Mutating a nanobody against a Mesorhizobium DUF4288 protein

An arginine projects from a strand of the target, a DUF4288 domain-containing protein from Mesorhizobium, placing a positive charge among acidic and hydrophobic side chains. All structures and binding outcomes here are computed predictions, and none comes from an experiment.

Target sequence: MARFNILWRIVVEAVDVEEAQATADEVARLAGIEGMQPVARYEEPPQWMTDVVMSEEAEETACLFGKCLARAGRLGNEWLAAALSDLAEGGECYATFNASERNRPKVAGLKWALVEVWAASHDM

Starting nanobody: QVQLVESGGGLVQAGGSLRLSCAASGSILRIYLSGWYRQAPGKQRELVAAILDSGNAIYADSVKGRFTISRDNAKNTVYLQMNSLKPGDTAVYYCNLRIEQGGLVYKYWGQGTQVTVSS

The two are predicted to dock like this:
Amino acid sequence: MARFNILWRIVVEAVDVEEAQATADEVARLAGIEGMQPVARYEEPPQWMTDVVMSEEAEETACLFGKCLARAGRLGNEWLAAALSDLAEGGECYATFNASERNRPKVAGLKWALVEVWAASHDM
Amino acid sequence: QVQLVESGGGLVQAGGSLRLSCAASGSILRIYLSGWYRQAPGKQRELVAAILDSGNAIYADSVKGRFTISRDNAKNTVYLQMNSLKPGDTAVYYCNLRIEQGGLVYKYWGQGTQVTVSS
Repeated sequence: MARFNILWRIVVEAVDVEEAQATADEVARLAGIEGMQPVARYEEPPQWMTDVVMSEEAEETACLFGKCLARAGRLGNEWLAAALSDLAEGGECYATFNASERNRPKVAGLKWALVEVWAASHDM
Repeated sequence: QVQLVESGGGLVQAGGSLRLSCAASGSILRIYLSGWYRQAPGKQRELVAAILDSGNAIYADSVKGRFTISRDNAKNTVYLQMNSLKPGDTAVYYCNLRIEQGGLVYKYWGQGTQVTVSS
């Protein structure tokens, strides 16, 4: 078993903090994400952000990332999945969701999401 | 483009301390994760510490309690305070920034700074 870090980060579009928090809470509920911070202003209005980093033990990166992708799929259909440029450097993987007319979020107001998995430590 | 300038490496006796700095400049909009990696001869690069723009930090088990990562958002600078250094901490240390722009993730590396811990 090895220990991995998982980062979830979401950006929502909302007119105020109360709407932003409600949207972020629904995203977290649907994807099964726990422990996200209260939303904070992210960019020029009307965008808001929250995130969380957690740790999990898994046999291998691919299994853990696959579970993360299943959760991500509950938020939308088209995710860009990639390894960060140096796969040999610990198997870092990420996926991003970008809301658009052709890629509609399953939670109204979700604009962008990221899930990223990387090793907490590796022996060579 | 983003430019990273690393500093603070050098030679130190075991038990000593060093502070690494990584200053970022250029068209920097959204650095969501900053980190330090290290690579010793014959080994793969490994994560040492990372910090989110929110301030939440994570550490490799081998450095917990001895190293502290921090950031100064006003200066776009990330620091690694390394205390109680051991010969096994000898490596080239690399700064890494992860930036989100337009829904895409970009990764930038510094040039590396040598840390050598003598017994």

Numbering is sequential along each chain, without an antibody scheme, and residues belong to the nanobody unless identified as the target's. The arginine is target R9, which starts out against Y32 of CDR1 and in a salt bridge with D53 of CDR2. Each trial is compared with the baseline, the best design so far.

Trial 1. What does E100N do in CDR3?

Prediction: It is computed to be neutral, and the baseline stays. Asparagine still rests against target W112 but lacks the glutamate's hydrogen bond to target Y42, which also loses contact with R30. That bond appears dispensable in this design.

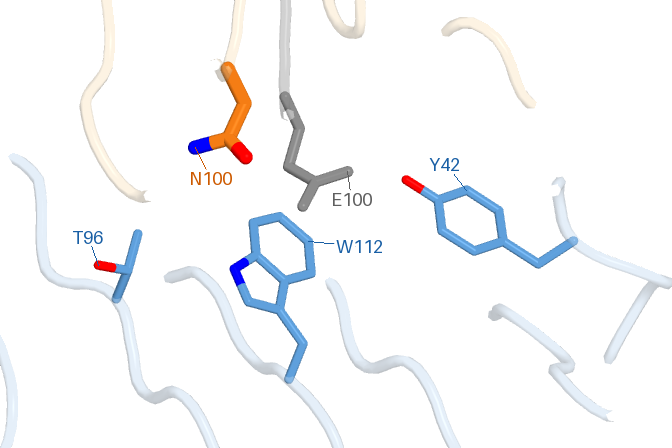
E100N with target Y42, T96 and W112, showing the old side chain in gray, the new one in orange and target residues in blue. These views use one predicted model apiece and draw its polar contacts as dashes; the description keeps to bonds found in a majority of the models.

Trial 2. How does N56S+A57T in CDR2 fare?

Prediction: The pair is computed to be favorable and becomes the baseline. N56 only grazes target V53, whereas the shorter serine hydrogen-bonds to target Q37. Position 57 has no lasting contact before or after. Nearby, D53 settles against target R9 and M49 and escapes the like charge of target D51, which gains a hydrogen bond from the S54 backbone. A better-seated loop may explain the gain, though neither mutation can be credited alone.

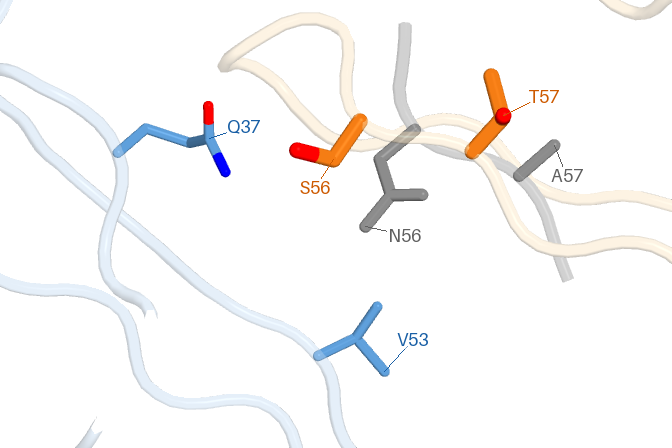
N56S+A57T with target Q37 and V53.

Trial 3. What happens when S56H puts a ring at position 56?

Prediction: The change is computed to be neutral, so serine stays. Histidine trades the hydrogen bond to target Q37 for packing against target V53. D53 again approaches target D51, Y32 loses contact with target R9, and L52 with target D51 and V52. The new packing may offset these losses.

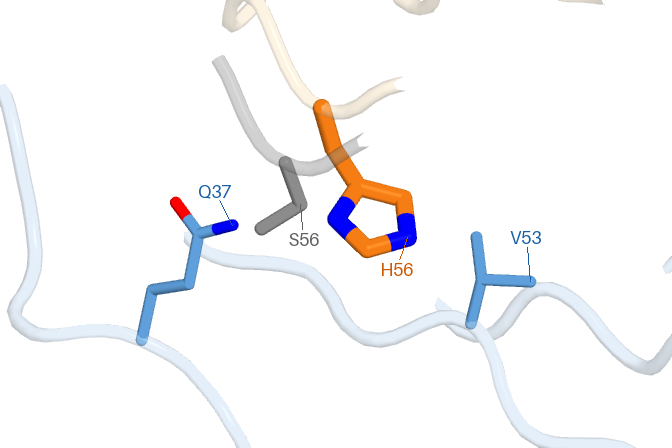
S56H with target Q37 and V53.

Trial 4. Does L33I in CDR1 make a difference?

Prediction: It is computed to be about even with the baseline and is not kept. Both isomers lie against target W118, suggesting that the branching of this side chain matters little. The G103 backbone loses a hydrogen bond to target T96 at no evident cost.

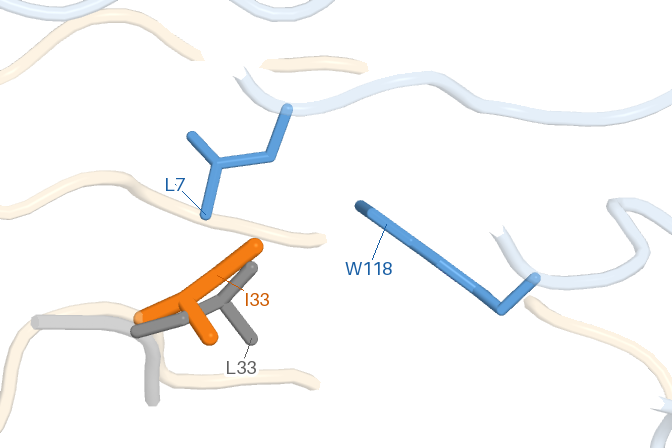
L33I with target L7 and W118.

Trial 5. What follows from G103L+L104A in CDR3?

Prediction: Together they are computed to be favorable, and both carry forward. Position 103 exchanges its backbone hydrogen bond to target T96 for leucine packing against target N98. L104 merely brushes target L80, so an alanine without steady contact gives up little. E100 also gains a salt bridge to target R9. The added packing and charge pairing could both contribute.

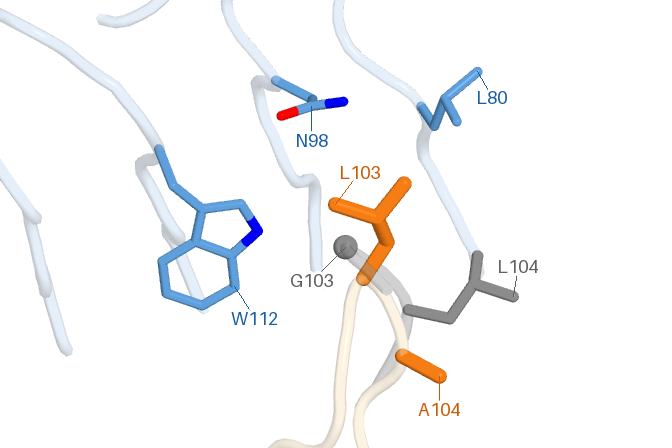
G103L+L104A with target L80, N98 and W112.

Trial 6. How does the design respond to Y32W+E100W, in CDR1 and CDR3?

Prediction: The pair is computed to be strongly unfavorable and is dropped. In the baseline, Y32 lies against target L7, R9 and L114 and hydrogen-bonds to target E116, while E100 engages target R9, Y42 and W112. The variant cannot be placed reliably, so its contacts are unknown. The tryptophans remove a hydroxyl and a charge while adding bulk, any of which might spoil the fit.

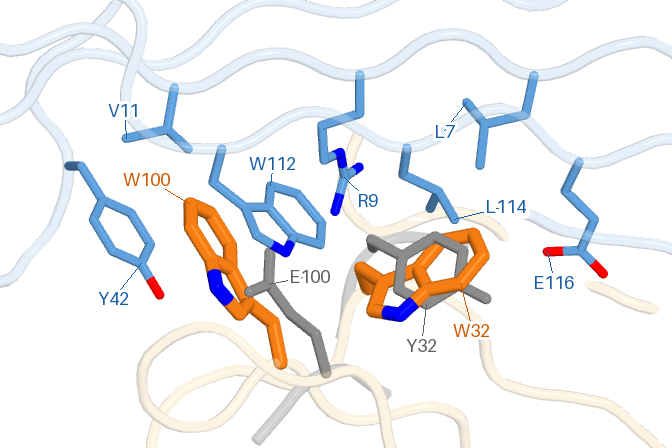
Y32W+E100W with target L7, R9, Y42, W112, L114 and E116.

Trial 7. What about Y32E+D53F, in CDR1 and CDR2?

Prediction: This is computed to be unfavorable by a wide margin, and the baseline stands. No trustworthy binding arrangement emerges. Glutamate removes the ring of Y32 and would bring negative charge near target E116, while phenylalanine cannot replace the salt bridge from D53 to target R9. Either could be responsible.

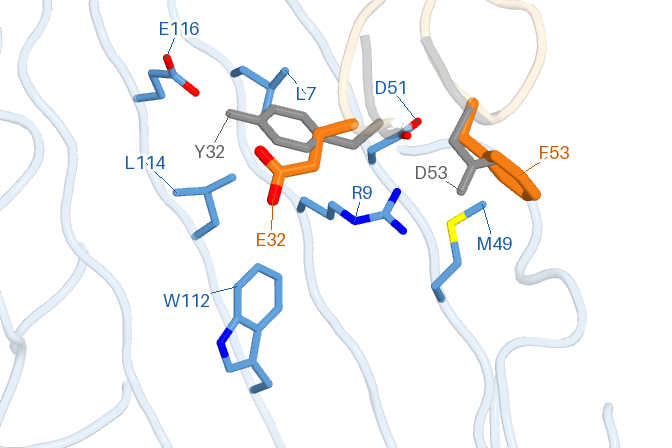
Y32E+D53F laid onto the earlier design's pose, with target L7, R9, M49, D51 and E116.

Trial 8. What is the effect of adding a methyl group in CDR2 through S54T?

Prediction: It is computed to be strongly unfavorable, and serine stays. S54 sits against target Q37 and hydrogen-bonds to target D51 through both backbone and side chain. Threonine keeps the hydroxyl, yet the nanobody's placement becomes uncertain. Perhaps this spot accommodates extra bulk poorly.

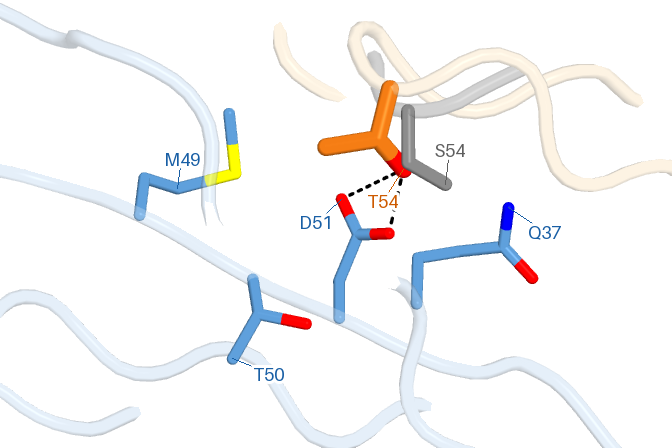
S54T with target Q37, M49, T50 and D51.

Trial 9. How does S54H behave at the same position?

Prediction: Histidine is also computed to be highly unfavorable and is not kept. It retains a hydrogen bond to target D51 but loses the backbone one, and leans on target M49 instead of target Q37. D53 loses its packing against target R9 and M49 and nears the negative charge of target D51, while L33 leaves target L7. The larger residue seems to unsettle CDR2, outweighing a salt bridge gained between R30 and target E43.

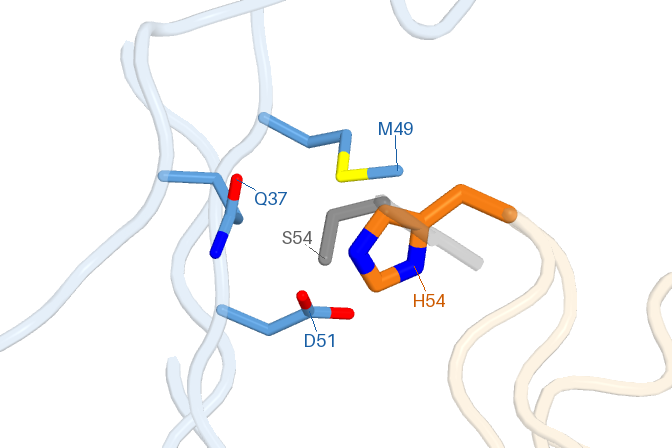
S54H with target Q37, M49 and D51.

Trial 10. What does I28N do in CDR1?

Prediction: It is computed to be favorable and joins the baseline. Neither the hydrophobic isoleucine nor the polar asparagine touches the target consistently. Framework Q44 gains contact with target S121, but the contacts offer no clear explanation.

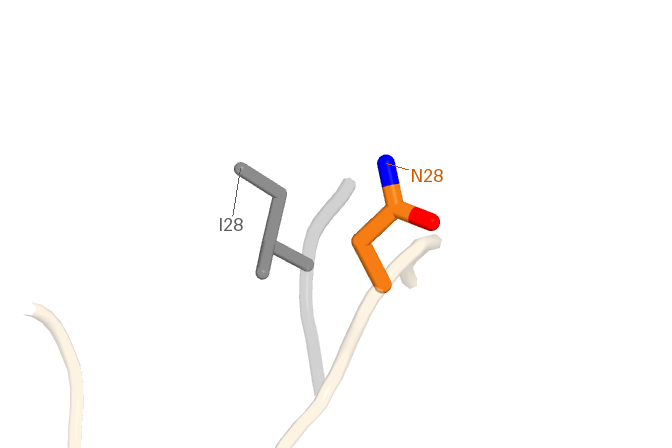
I28N, with no target residue close enough to draw.

Trial 11. How does L52R+R98Y, in CDR2 and CDR3, turn out?

Prediction: The combination is computed to be strongly unfavorable and is discarded. In the baseline, L52 nestles against target L7, D51, V52 and V53, and R98 forms salt bridges with target E92 and E116 while touching target W118. The variant has no dependable placement. Likely costs are a charge introduced into a largely hydrophobic patch and a charge removed from an acidic one.

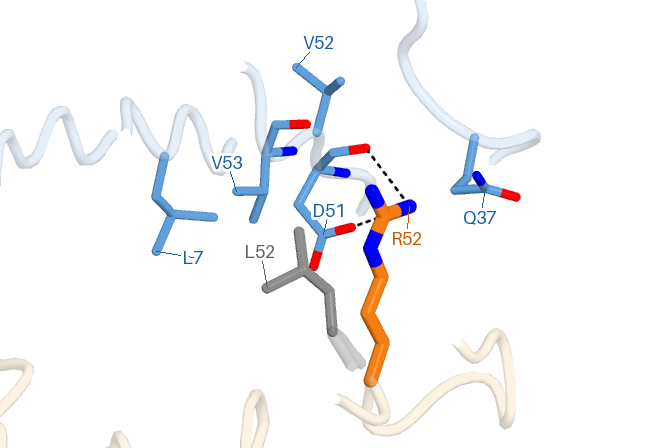
L52R with target L7, Q37, D51, V52 and V53.

Trial 12. What comes of R98Y+V105Y, both in CDR3?

Prediction: This too is computed to be very unfavorable, leaving the baseline unchanged. The modelled complex is too uncertain to read. Tyrosine cannot reproduce the salt bridges of R98, and it may crowd the place where V105 meets target Y94 and L114. R98Y is shared with trial 11, which casts suspicion on it without isolating it.

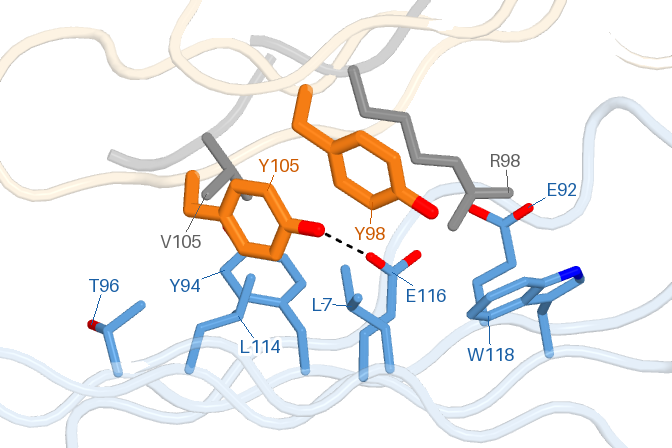
R98Y+V105Y with target E92, Y94, L114, E116 and W118.

Trial 13. What happens with R30W+L103G, in CDR1 and CDR3?

Prediction: The pair is computed to be unfavorable and is not adopted. Tryptophan keeps contact with target Y42 but replaces the salt bridge to target E43 with packing and a hydrogen bond. Glycine only skims target T96, N98 and W112. The salt bridge from E100 to target R9 disappears, as do the contacts of R45 with target M124 and S56 with target Q37. This partly reverses trial 5, consistent with a useful role for L103, although R30W may share the blame.

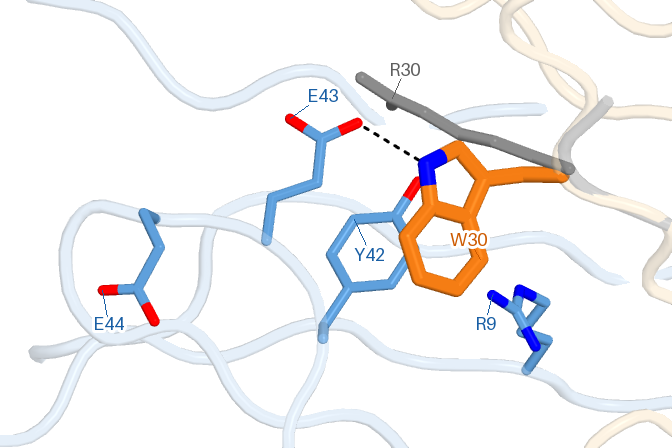
R30W with target R9, Y42, E43 and E44.

Trial 14. How does L33G+I58L, in CDR1 and CDR2, compare?

Prediction: It is computed to be favorable and becomes the baseline. Glycine gives up the packing of L33 against target L7 and W118. L58 keeps the isoleucine's contacts with target V53, M54 and S55 and also reaches target N5. S54 and S56 gain hydrogen bonds to the backbones of target D51 and V53, respectively, and S56 meets target V52. Some packing is lost, between R98 and target E116 and between E100 and target W112. A closer fit of CDR2 along the strand may outweigh the losses, but either mutation could cause it.

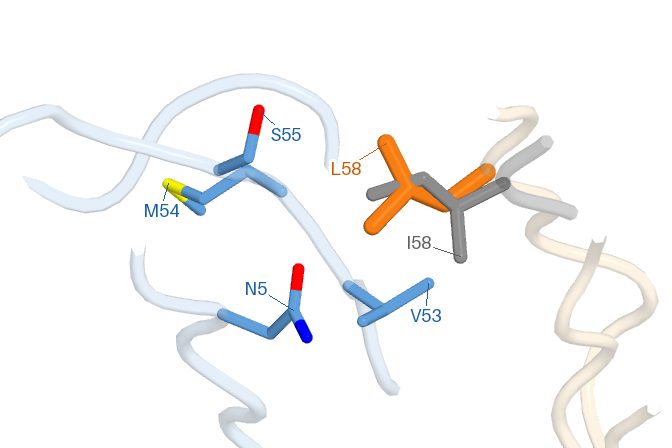
I58L with target N5, V53, M54 and S55.

Trial 15. What is the effect of R30F+S54I, in CDR1 and CDR2?

Prediction: It is computed to be strongly unfavorable, and neither mutation is kept. No reliable complex is obtained. R30 touches target Y42 and lies near the like charge of target R9, and the effect of replacing it is unclear. Isoleucine adds bulk at position 54 and lacks the hydroxyl that bonds to target D51, making it the likelier cause given trials 8 and 9.

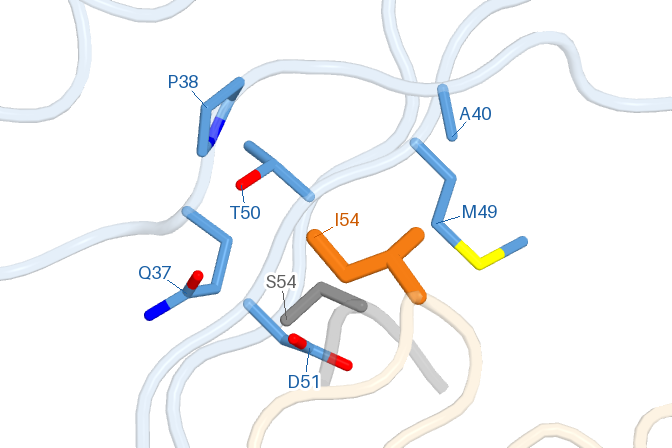
S54I with target Q37, M49, T50 and D51.

Trial 16. What does R30K+S54T do at those same positions?

Prediction: The pair is computed to be highly unfavorable, so the baseline holds. Lysine touches target Y42 and forms a salt bridge with target E43. Threonine contacts target Q37, M49, T50 and D51 and still hydrogen-bonds to that aspartate's side chain, but no longer to its backbone. S56 also loses target V52. These modest shifts hardly account for so large a drop, though trial 8 points toward S54T.

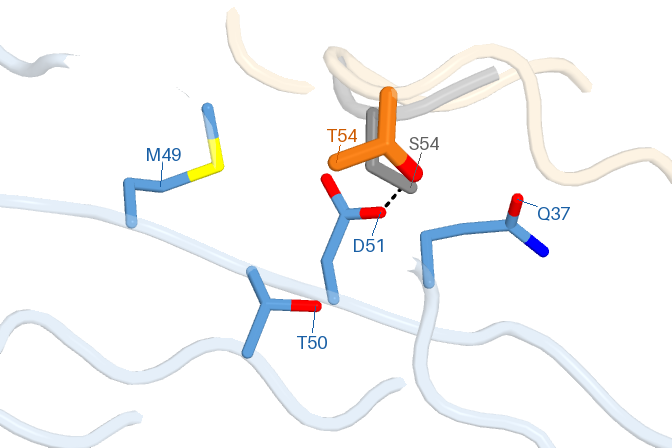
S54T with target Q37, M49, T50 and D51.

The best design is that of trial 14, carrying I28N+L33G+N56S+A57T+I58L+G103L+L104A. It is computed to be far more favorable than the start, with a confidently predicted interface.

Final nanobody: QVQLVESGGGLVQAGGSLRLSCAASGSNLRIYGSGWYRQAPGKQRELVAAILDSGSTLYADSVKGRFTISRDNAKNTVYLQMNSLKPGDTAVYYCNLRIEQGLAVYKYWGQGTQVTVSS

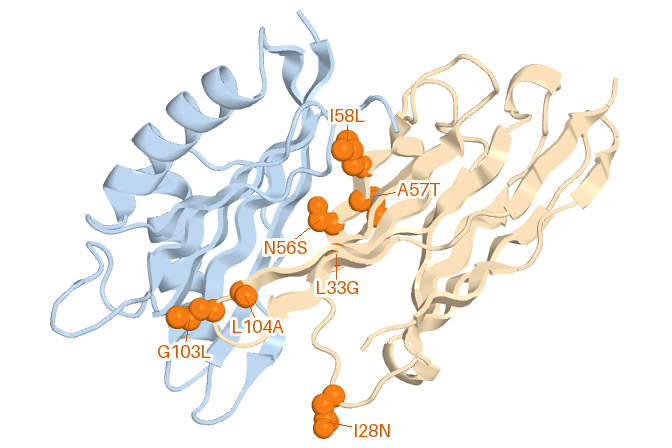
The whole final complex, with the target in pale blue, the nanobody in pale orange and side chains that differ from the start as orange spheres.

Against this target, the predictions favor a CDR2 that lies close along the strand around target D51 to S55. That means small hydroxyl side chains at 54 and 56, aliphatic ones at 52 and 58, and an aspartate at 53 paired with target R9. Elsewhere they favor keeping tyrosine at 32, over target L7, R9 and L114, and arginine at 98, between target E92 and E116, although the evidence for both comes from paired mutations. E100 supplies another negative charge for target R9, L103 and V105 add hydrophobic packing, and K107 pairs with target E92. Framework Y37, Q44, R45 and L47 hold the target's tail, from W118 to M124.

The clearest thing the predictions advise against is enlarging S54, even to threonine. They also disfavor the combinations that replace Y32 or remove the charge of R98. Position 33 appears tolerant, and the best design does without a side chain there.